# Nanobody mutations at the interface with a Tepidibacillus KOW domain-containing protein

Target, the KOW domain-containing protein from Tepidibacillus: MIKEQPLLNIGEIVEILTGREKGKYGVIIGKENDRYIFIADGDKRKFDQPKRKNIRHIRATGYISKEIVDSLDKNGKVTNAKLRYVLQDYLSNRLPLDEEKGE

Starting nanobody (both chains are numbered sequentially): QVQLQESGGGLVQAGGSLRLSCTASGRTSGVLIMGWFRQAPGKDREFVAAITRSGGALDNAGSVKGRFTISRDNAKNTVYLQMNSLKPEDTAVYYCAATQVYLAGTESVYQYWGQGTQVTVSS

Predicted complex (target, then binder):
């Protein structure tokens, strides 16, 4: 493979690297193509109004939420409260790791 | 790279029933939701119903709740729309559509579309 692209999965938590939302996190709810994804956070980017993002402007965390994947597959949707909960829970358990701000 | 083929449209009397089918072929591995939209003469296309791979169903409850049921047969890569208690207002071209994004009611995320099948409900 001549490039090492991160594997991007439905239900994966990602960090936003550019723009007004730099340093915030969201959940992948769709992959439009090999360059663009849709992310939601249950707050400013509610599930029914997600943000379309170029994959070069996000960093994959490798964390895939089973709760989100199950909800999407079984119900075709996920609540904004569940999105907020999953993201808050992730951040509470991951922020002391070497994911430094200021990149 | 995904082809969708509808069948089952036609003329039916009010109060009657009709079952639409949509078979997907090609590179279907990325398709997360298949569903139906409809467009009546002179109106915008509207969401009718959609279904996930595991059978999670969603519909436009305001217009079709209790009358239409979406289902799928994964072995045949086919989705069905059972339409009961049909009304003249259900007259439209019905389009099968598929998407890789979990936004079932949002037309703009659907990448693949069938050619449509006419449903006409007479009084």
């Amino acid at each position: 493979m001549i490039k090492e692209q991160p594997l991007l999965n439905i239900g994966e938590i990602v960090e936003i690297l550019t723009g007004r939302e730099k340093g915030k996190y969201g959940v992948i709810i769709g992959k439009e193509n090999d360059r663009y994804i849709f992310i939601a956070d249950g707050d400013k980017r509610k599930f029914d109004q997600p943000k379309r993002k170029n994959i070069r402007h996000i960093r994959a965390t490798g964390y895939i939420s089973k709760e989100i994947v199950d909800s999407l597959d079984k119900n075709g949707k996920v609540t904004n409260a569940k999105l907020r909960y999953v993201l808050q829970d992730y951040l509470s358990n991951r922020l002391p790791l070497d994911e430094e701000k200021g990149e | 790279q995904v082809q969708l083929q509808e069948s089952g449209g036609g003329l039916v009397q009010a109060g009657g029933s009709l079952r639409l089918s949509c078979t997907a072929s090609g590179r279907t591995s990325g398709v997360l939701i298949m569903g139906w939209f409809r467009q009546a003469p002179g109106k915008d296309r509207e969401f009718v119903a959609a279904i996930t791979r595991s059978g999670g169903a969603l519909d436009n409850a305001g217009s079709v709740k209790g009358r239409f049921t979406i289902s799928r047969d994964n072995a045949k890569n086919t989705v069905y729309l059972q339409m009961n208690s049909l009304k003249p207002e259900d007259t439209a071209v019905y389009y099968c559509a598929a998407t890789q994004v979990y936004l079932a009611g949002t037309e703009s995320v659907y990448q693949y579309w069938g050619q449509g099948t006419q449903v006409t409900v007479s009084s």

All structures and outcomes are computed rather than measured, with each mutation's effect inferred from its predicted interface.

## CDR3 and the target's hydrophobic surface

The first variant, p.Tyr102Phe, removes a hydroxyl from CDR3. The nanobody's Tyr102 lies against target Ile10, Leu72, Asp73 and Gly76, and its backbone hydrogen-bonds to that of Ile29. This variant is probably a far looser binder than the current lead, which is the starting design. No reliable pose emerges. The hydroxyl has no modelled hydrogen bond, so the contacts do not explain its apparent importance.

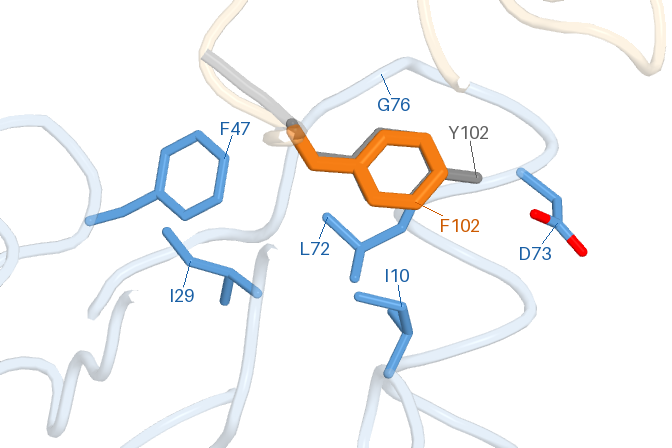
p.Tyr102Phe near target Ile10, Ile29, Leu72 and Asp73, with the old side chain gray, the new one orange and target residues blue. In every panel, a dashed line is a polar contact in that particular model; a bond that most other predictions lack is treated as absent in the text.

In p.Tyr102Arg, a long cation replaces the same ring, between target Ile10 and the helix carrying Leu72 and Asp73. The resulting complex is likely much looser than that of the current lead. Its geometry is uncertain, but the nearby aspartate evidently offers too little to offset placing a charge among nonpolar residues.

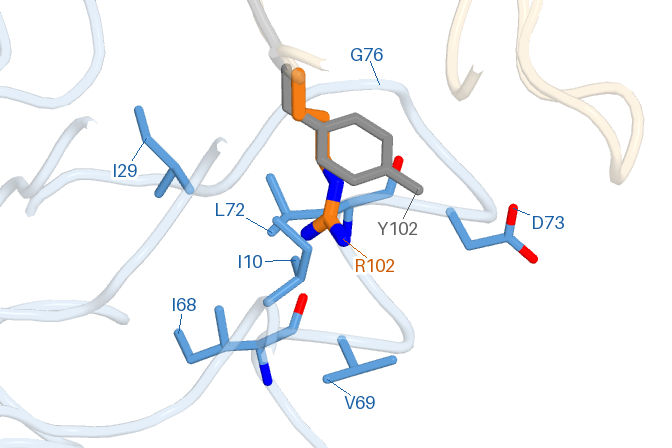
p.Tyr102Arg laid onto the earlier design's pose, with target Ile10, Ile29, Leu72 and Asp73.

The mutation p.Leu103Val shortens the next CDR3 residue, which rests on target Ile29, Phe47, Asp48 and Pro50. Set against the current lead, the variant is predicted to bind far more weakly. It has no dependable placement on the target. Valine branches close to the backbone and may not fill this mostly hydrophobic site as leucine does.

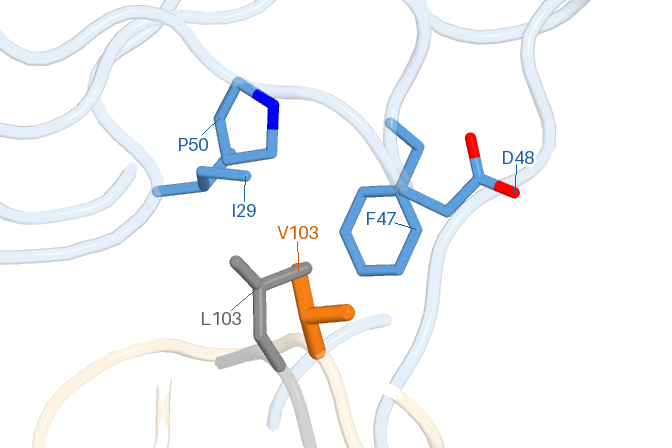
p.Leu103Val with target Ile29, Phe47, Asp48 and Pro50.

## CDR1 and CDR2

In CDR1, p.Leu32Lys replaces a leucine that contacts target Ile10. According to the prediction, this variant binds worse than the current lead. Lys32 only grazes Ile10, and the backbone hydrogen bond between nanobody Gln100 and target Lys31 disappears. A long, charged side chain here may unsettle the neighboring CDR3 loop.

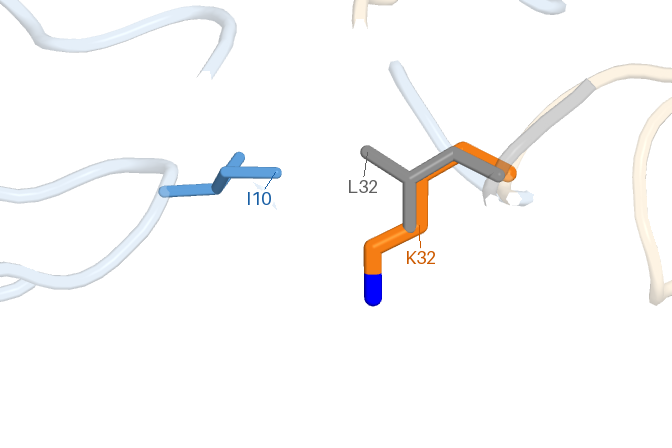
p.Leu32Lys beside target Ile10.

The CDR2 mutation p.Ser54Arg alters a serine that hydrogen-bonds to both the side chain and the backbone of target Asp73. The predicted consequence for complex formation is a loss. Arg54 leans on Asp73 without either bond or a salt bridge, while nanobody Tyr102 trades its packing on Asp73 for a hydrogen bond. Serine's short, close-fitting polar group seems more useful here than an opposite charge.

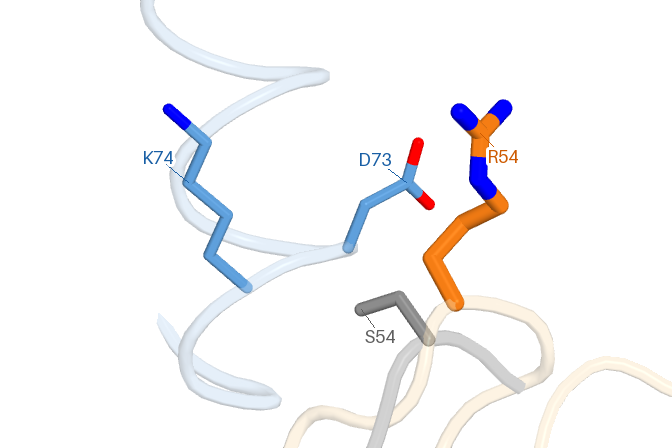
p.Ser54Arg with target Asp73 and Lys74.

## The central contact and its surroundings

The variant p.Val109Met lengthens a CDR3 residue that just brushes target Phe38. It is probably far looser than the current lead. Methionine often packs well on aromatic rings, yet no convincing complex is obtained. The compact valine may help hold the shape of CDR3, although its faint contact does not account for so large an effect.

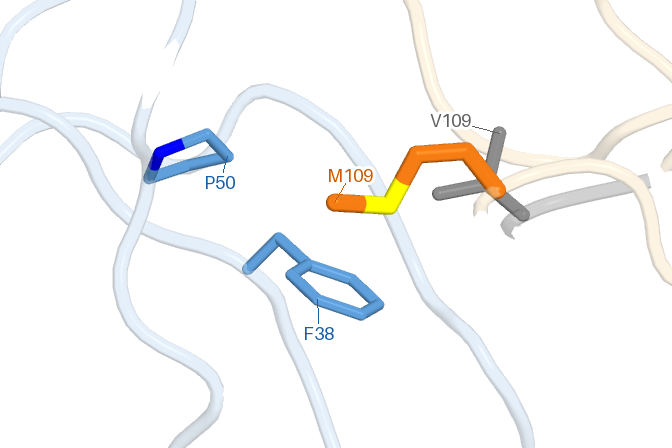
p.Val109Met with target Phe38 and Pro50.

With p.Tyr102Lys, a flexible amine-tipped chain takes the place of the ring that meets target Ile10, Leu72, Asp73 and Gly76. The complex is likely much looser than with the current lead. As with arginine, the pose is unresolved, and lost ring packing together with a partly buried charge is a plausible cause.

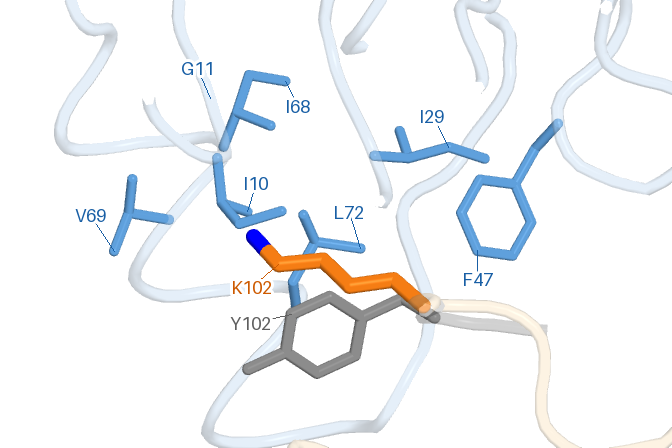
p.Tyr102Lys laid onto the earlier design's pose, with target Ile10, Ile29, Phe47 and Leu72.

In CDR2, p.Leu58Arg changes a leucine lying over the target loop at Gly76 and Lys77. Relative to the current lead, the variant is expected to bind far more weakly. The model cannot place it with confidence. Leucine can cover the nonpolar stem of Lys77, whereas arginine may be repelled by its charge.

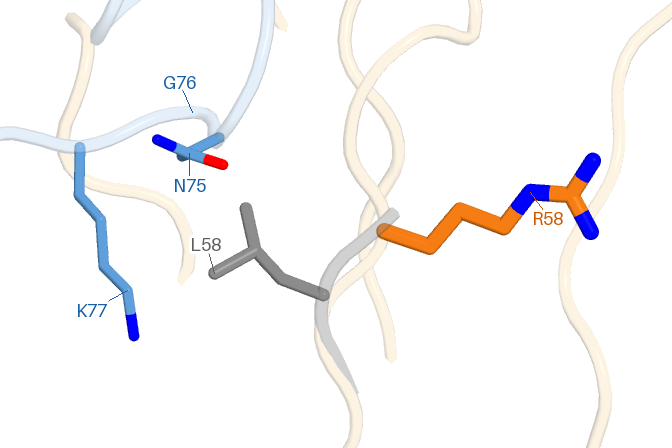
p.Leu58Arg with target Asn75, Gly76 and Lys77.

The mutation p.Tyr102Ile puts a branched aliphatic residue where the tyrosine spans target Ile10 and Leu72. The prediction has it binding much worse than the current lead, and no trustworthy pose results. Taken with phenylalanine, this suggests that hydrophobicity is insufficient and that the site needs tyrosine's full length and polar tip.

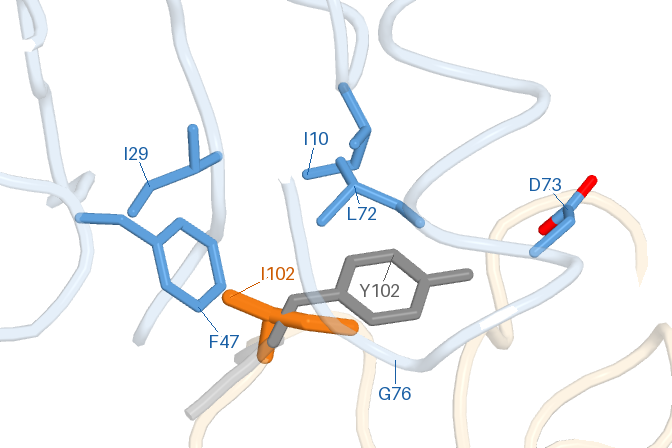
p.Tyr102Ile with target Ile10, Ile29, Leu72 and Asp73.

The variant p.Leu32Ile swaps the CDR1 leucine touching target Ile10 for its isomer. For complex formation, the computed result is a large loss. The binding mode becomes uncertain. Size and hydrophobicity are unchanged, so the position appears sensitive to exact shape, in a way the contacts do not reveal.

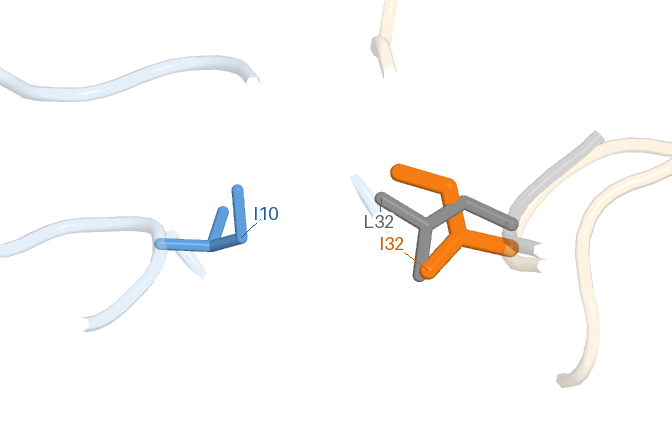
p.Leu32Ile beside target Ile10.

## CDR3 and the strand at Glu32

The mutation p.Gln111Glu adds a negative charge to a CDR3 residue that hydrogen-bonds to the backbone of target Glu32. This variant is probably far looser than the current lead. It finds no well-defined pose. Glutamate lacks glutamine's hydrogen-bond donor and may also be repelled by Glu32.

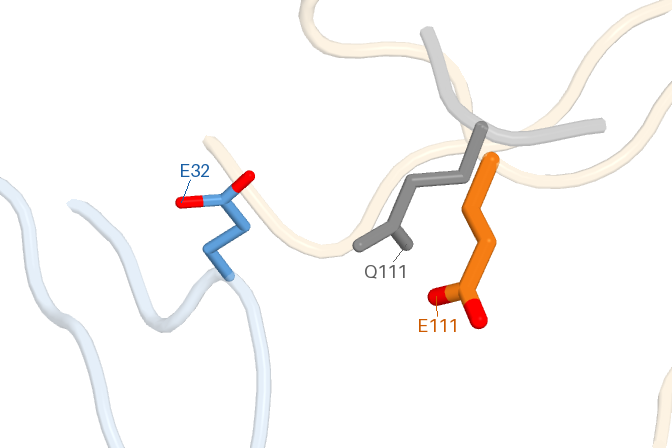
p.Gln111Glu beside target Glu32.

In p.Gln111Tyr, a phenol ring replaces the same glutamine at the backbone of target Glu32. The complex is likely tighter than with the current lead, and the variant becomes the new lead. Tyr111 hydrogen-bonds to the side chain of Glu32 and also packs against that residue. Pairing a donor with a broad, rigid surface probably explains the gain.

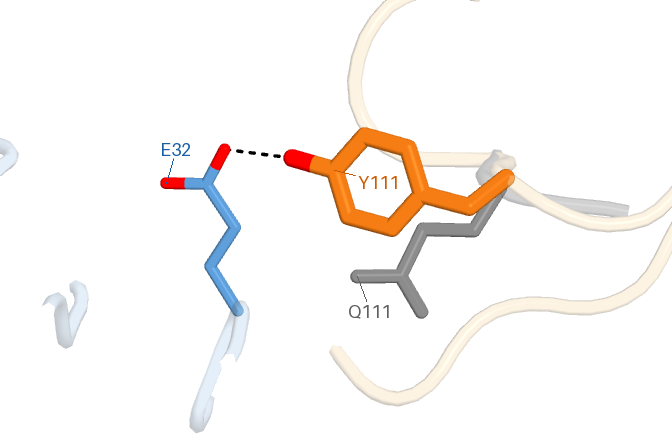
p.Gln111Tyr beside target Glu32.

On this background, p.Tyr111Asn substitutes a short amide for the tyrosine that bonds to and rests on target Glu32. Compared with the current lead, it is predicted to bind far more weakly. Asn111 scarcely reaches Glu32, and nanobody Val109 loses the packing on target Phe38 that it has in the lead. A donor apparently needs sufficient reach to be useful.

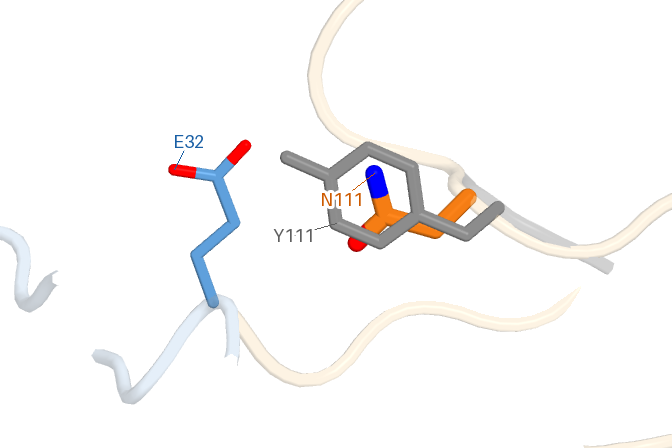
p.Tyr111Asn beside target Glu32.

The variant p.Tyr111Lys exchanges that tyrosine, with its hydrogen bond to target Glu32, for a positive residue. According to the prediction, it binds much worse than the current lead. Lys111 makes only glancing contact with target Glu32 and Asn33, and nanobody Leu103 comes away from target Ile29. Complementary charge on a flexible chain seems a poor substitute for the ring.

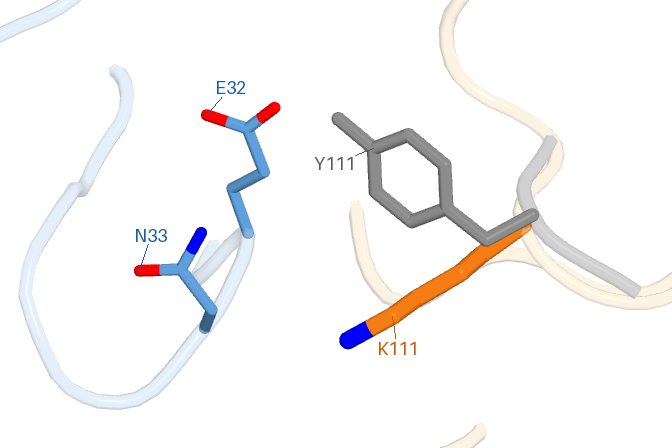
p.Tyr111Lys with target Glu32 and Asn33.

## The target helix and the adjacent hydrophobic surface

In CDR2, p.Gly56Ala adds a methyl group to a glycine that lightly touches Asp73 and Lys74 of the target helix. The predicted effect on complex formation is a large loss. Ala56 packs against target Lys74 and Asn75, but nanobody Tyr102 no longer packs on Asp73. Glycine may permit a loop conformation or a close approach that a side chain hinders.

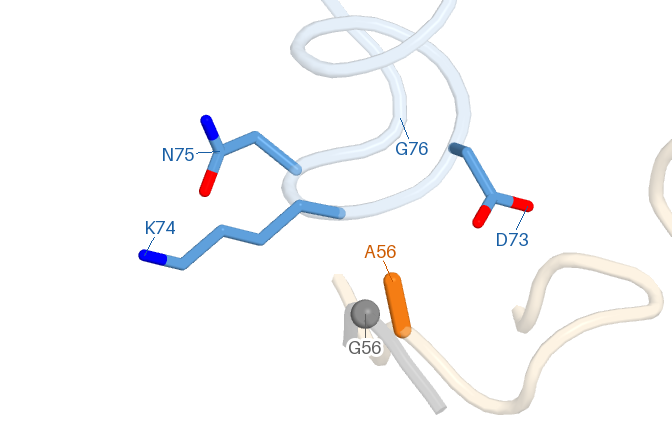
p.Gly56Ala with target Asp73, Lys74, Asn75 and Gly76.

The mutation p.Leu103Ile moves the branch point of the CDR3 leucine, which in the current lead contacts target Ile29, Phe47 and Pro50. It is probably far looser than that lead. No secure pose is found. Valine and isoleucine both branch at the beta carbon, so this site appears to depend on leucine's shape as well as its volume.

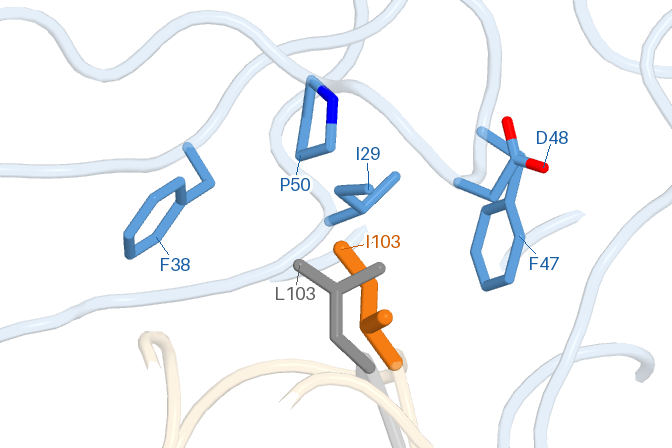
p.Leu103Ile with target Ile29, Phe38, Phe47 and Pro50.

The variant p.Leu32Val shortens the CDR1 leucine that sits against target Ile10. Its complex is likely tighter than that of the current lead, so the mutation is carried forward with Tyr111. Val32 keeps no steady contact with the target, and nanobody Tyr102 loses its packing on target Asp73, so the contacts do not explain the gain. A smaller residue may let the loops settle more comfortably, though lysine and isoleucine were tested only before Tyr111 was introduced.

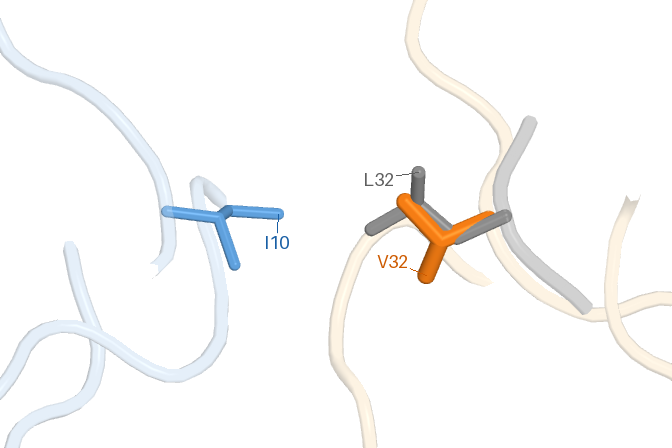
p.Leu32Val beside target Ile10.

With p.Gly56His, an imidazole ring is added at the CDR2 glycine that skims target Asp73 and Lys74. Against the current lead, the variant is expected to bind far more weakly. His56 hydrogen-bonds to the backbone of target Lys74 and packs on Lys74 and Asn75. As with alanine, the added contacts may come at the expense of the loop geometry that glycine allows.

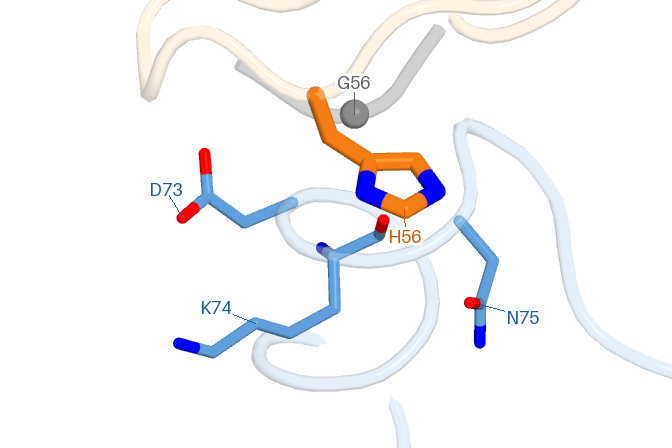
p.Gly56His with target Asp73, Lys74 and Asn75.

## The interface as a whole

The best design overall is p.Leu32Val/p.Gln111Tyr. It has a confidently modelled interface and is predicted to bind far better than the starting nanobody.

Final sequence: QVQLQESGGGLVQAGGSLRLSCTASGRTSGVVIMGWFRQAPGKDREFVAAITRSGGALDNAGSVKGRFTISRDNAKNTVYLQMNSLKPEDTAVYYCAATQVYLAGTESVYYYWGQGTQVTVSS

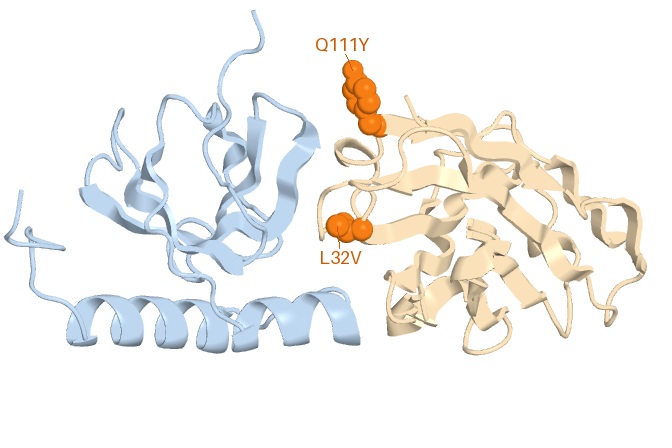
The final complex, with the target pale blue, the nanobody pale orange and the side chains changed by p.Leu32Val/p.Gln111Tyr as orange spheres.

The predictions favor a binder whose CDR3 carries the core of the interface. The backbones of nanobody Gln100 and Tyr102 pair with the target strand at Lys31 and Ile29, while Val101 covers target Gly30 and Phe38. Position 102 needs tyrosine against target Ile10, Leu72 and Gly76, position 103 needs leucine on target Ile29, Phe47 and Pro50, and position 109 suits a compact valine at target Phe38.

In CDR2, the predictions favor small hydroxyl residues, Thr52 and Ser54, hydrogen-bonded to target Asp73, along with glycine at 56 and leucine rather than arginine at 58. They also prefer valine at nanobody position 32 and tyrosine at 111, near target Glu32, although neither is among the steady contacts of the final model.

The changes to avoid, on these predictions, are new charges at the positions tested, even opposite an acidic target residue, and side chains at position 56, even when they add contacts. Seemingly conservative swaps at 102 and 103 are also disfavored, which suggests that this target responds to exact side-chain shape more than to general hydrophobicity or charge.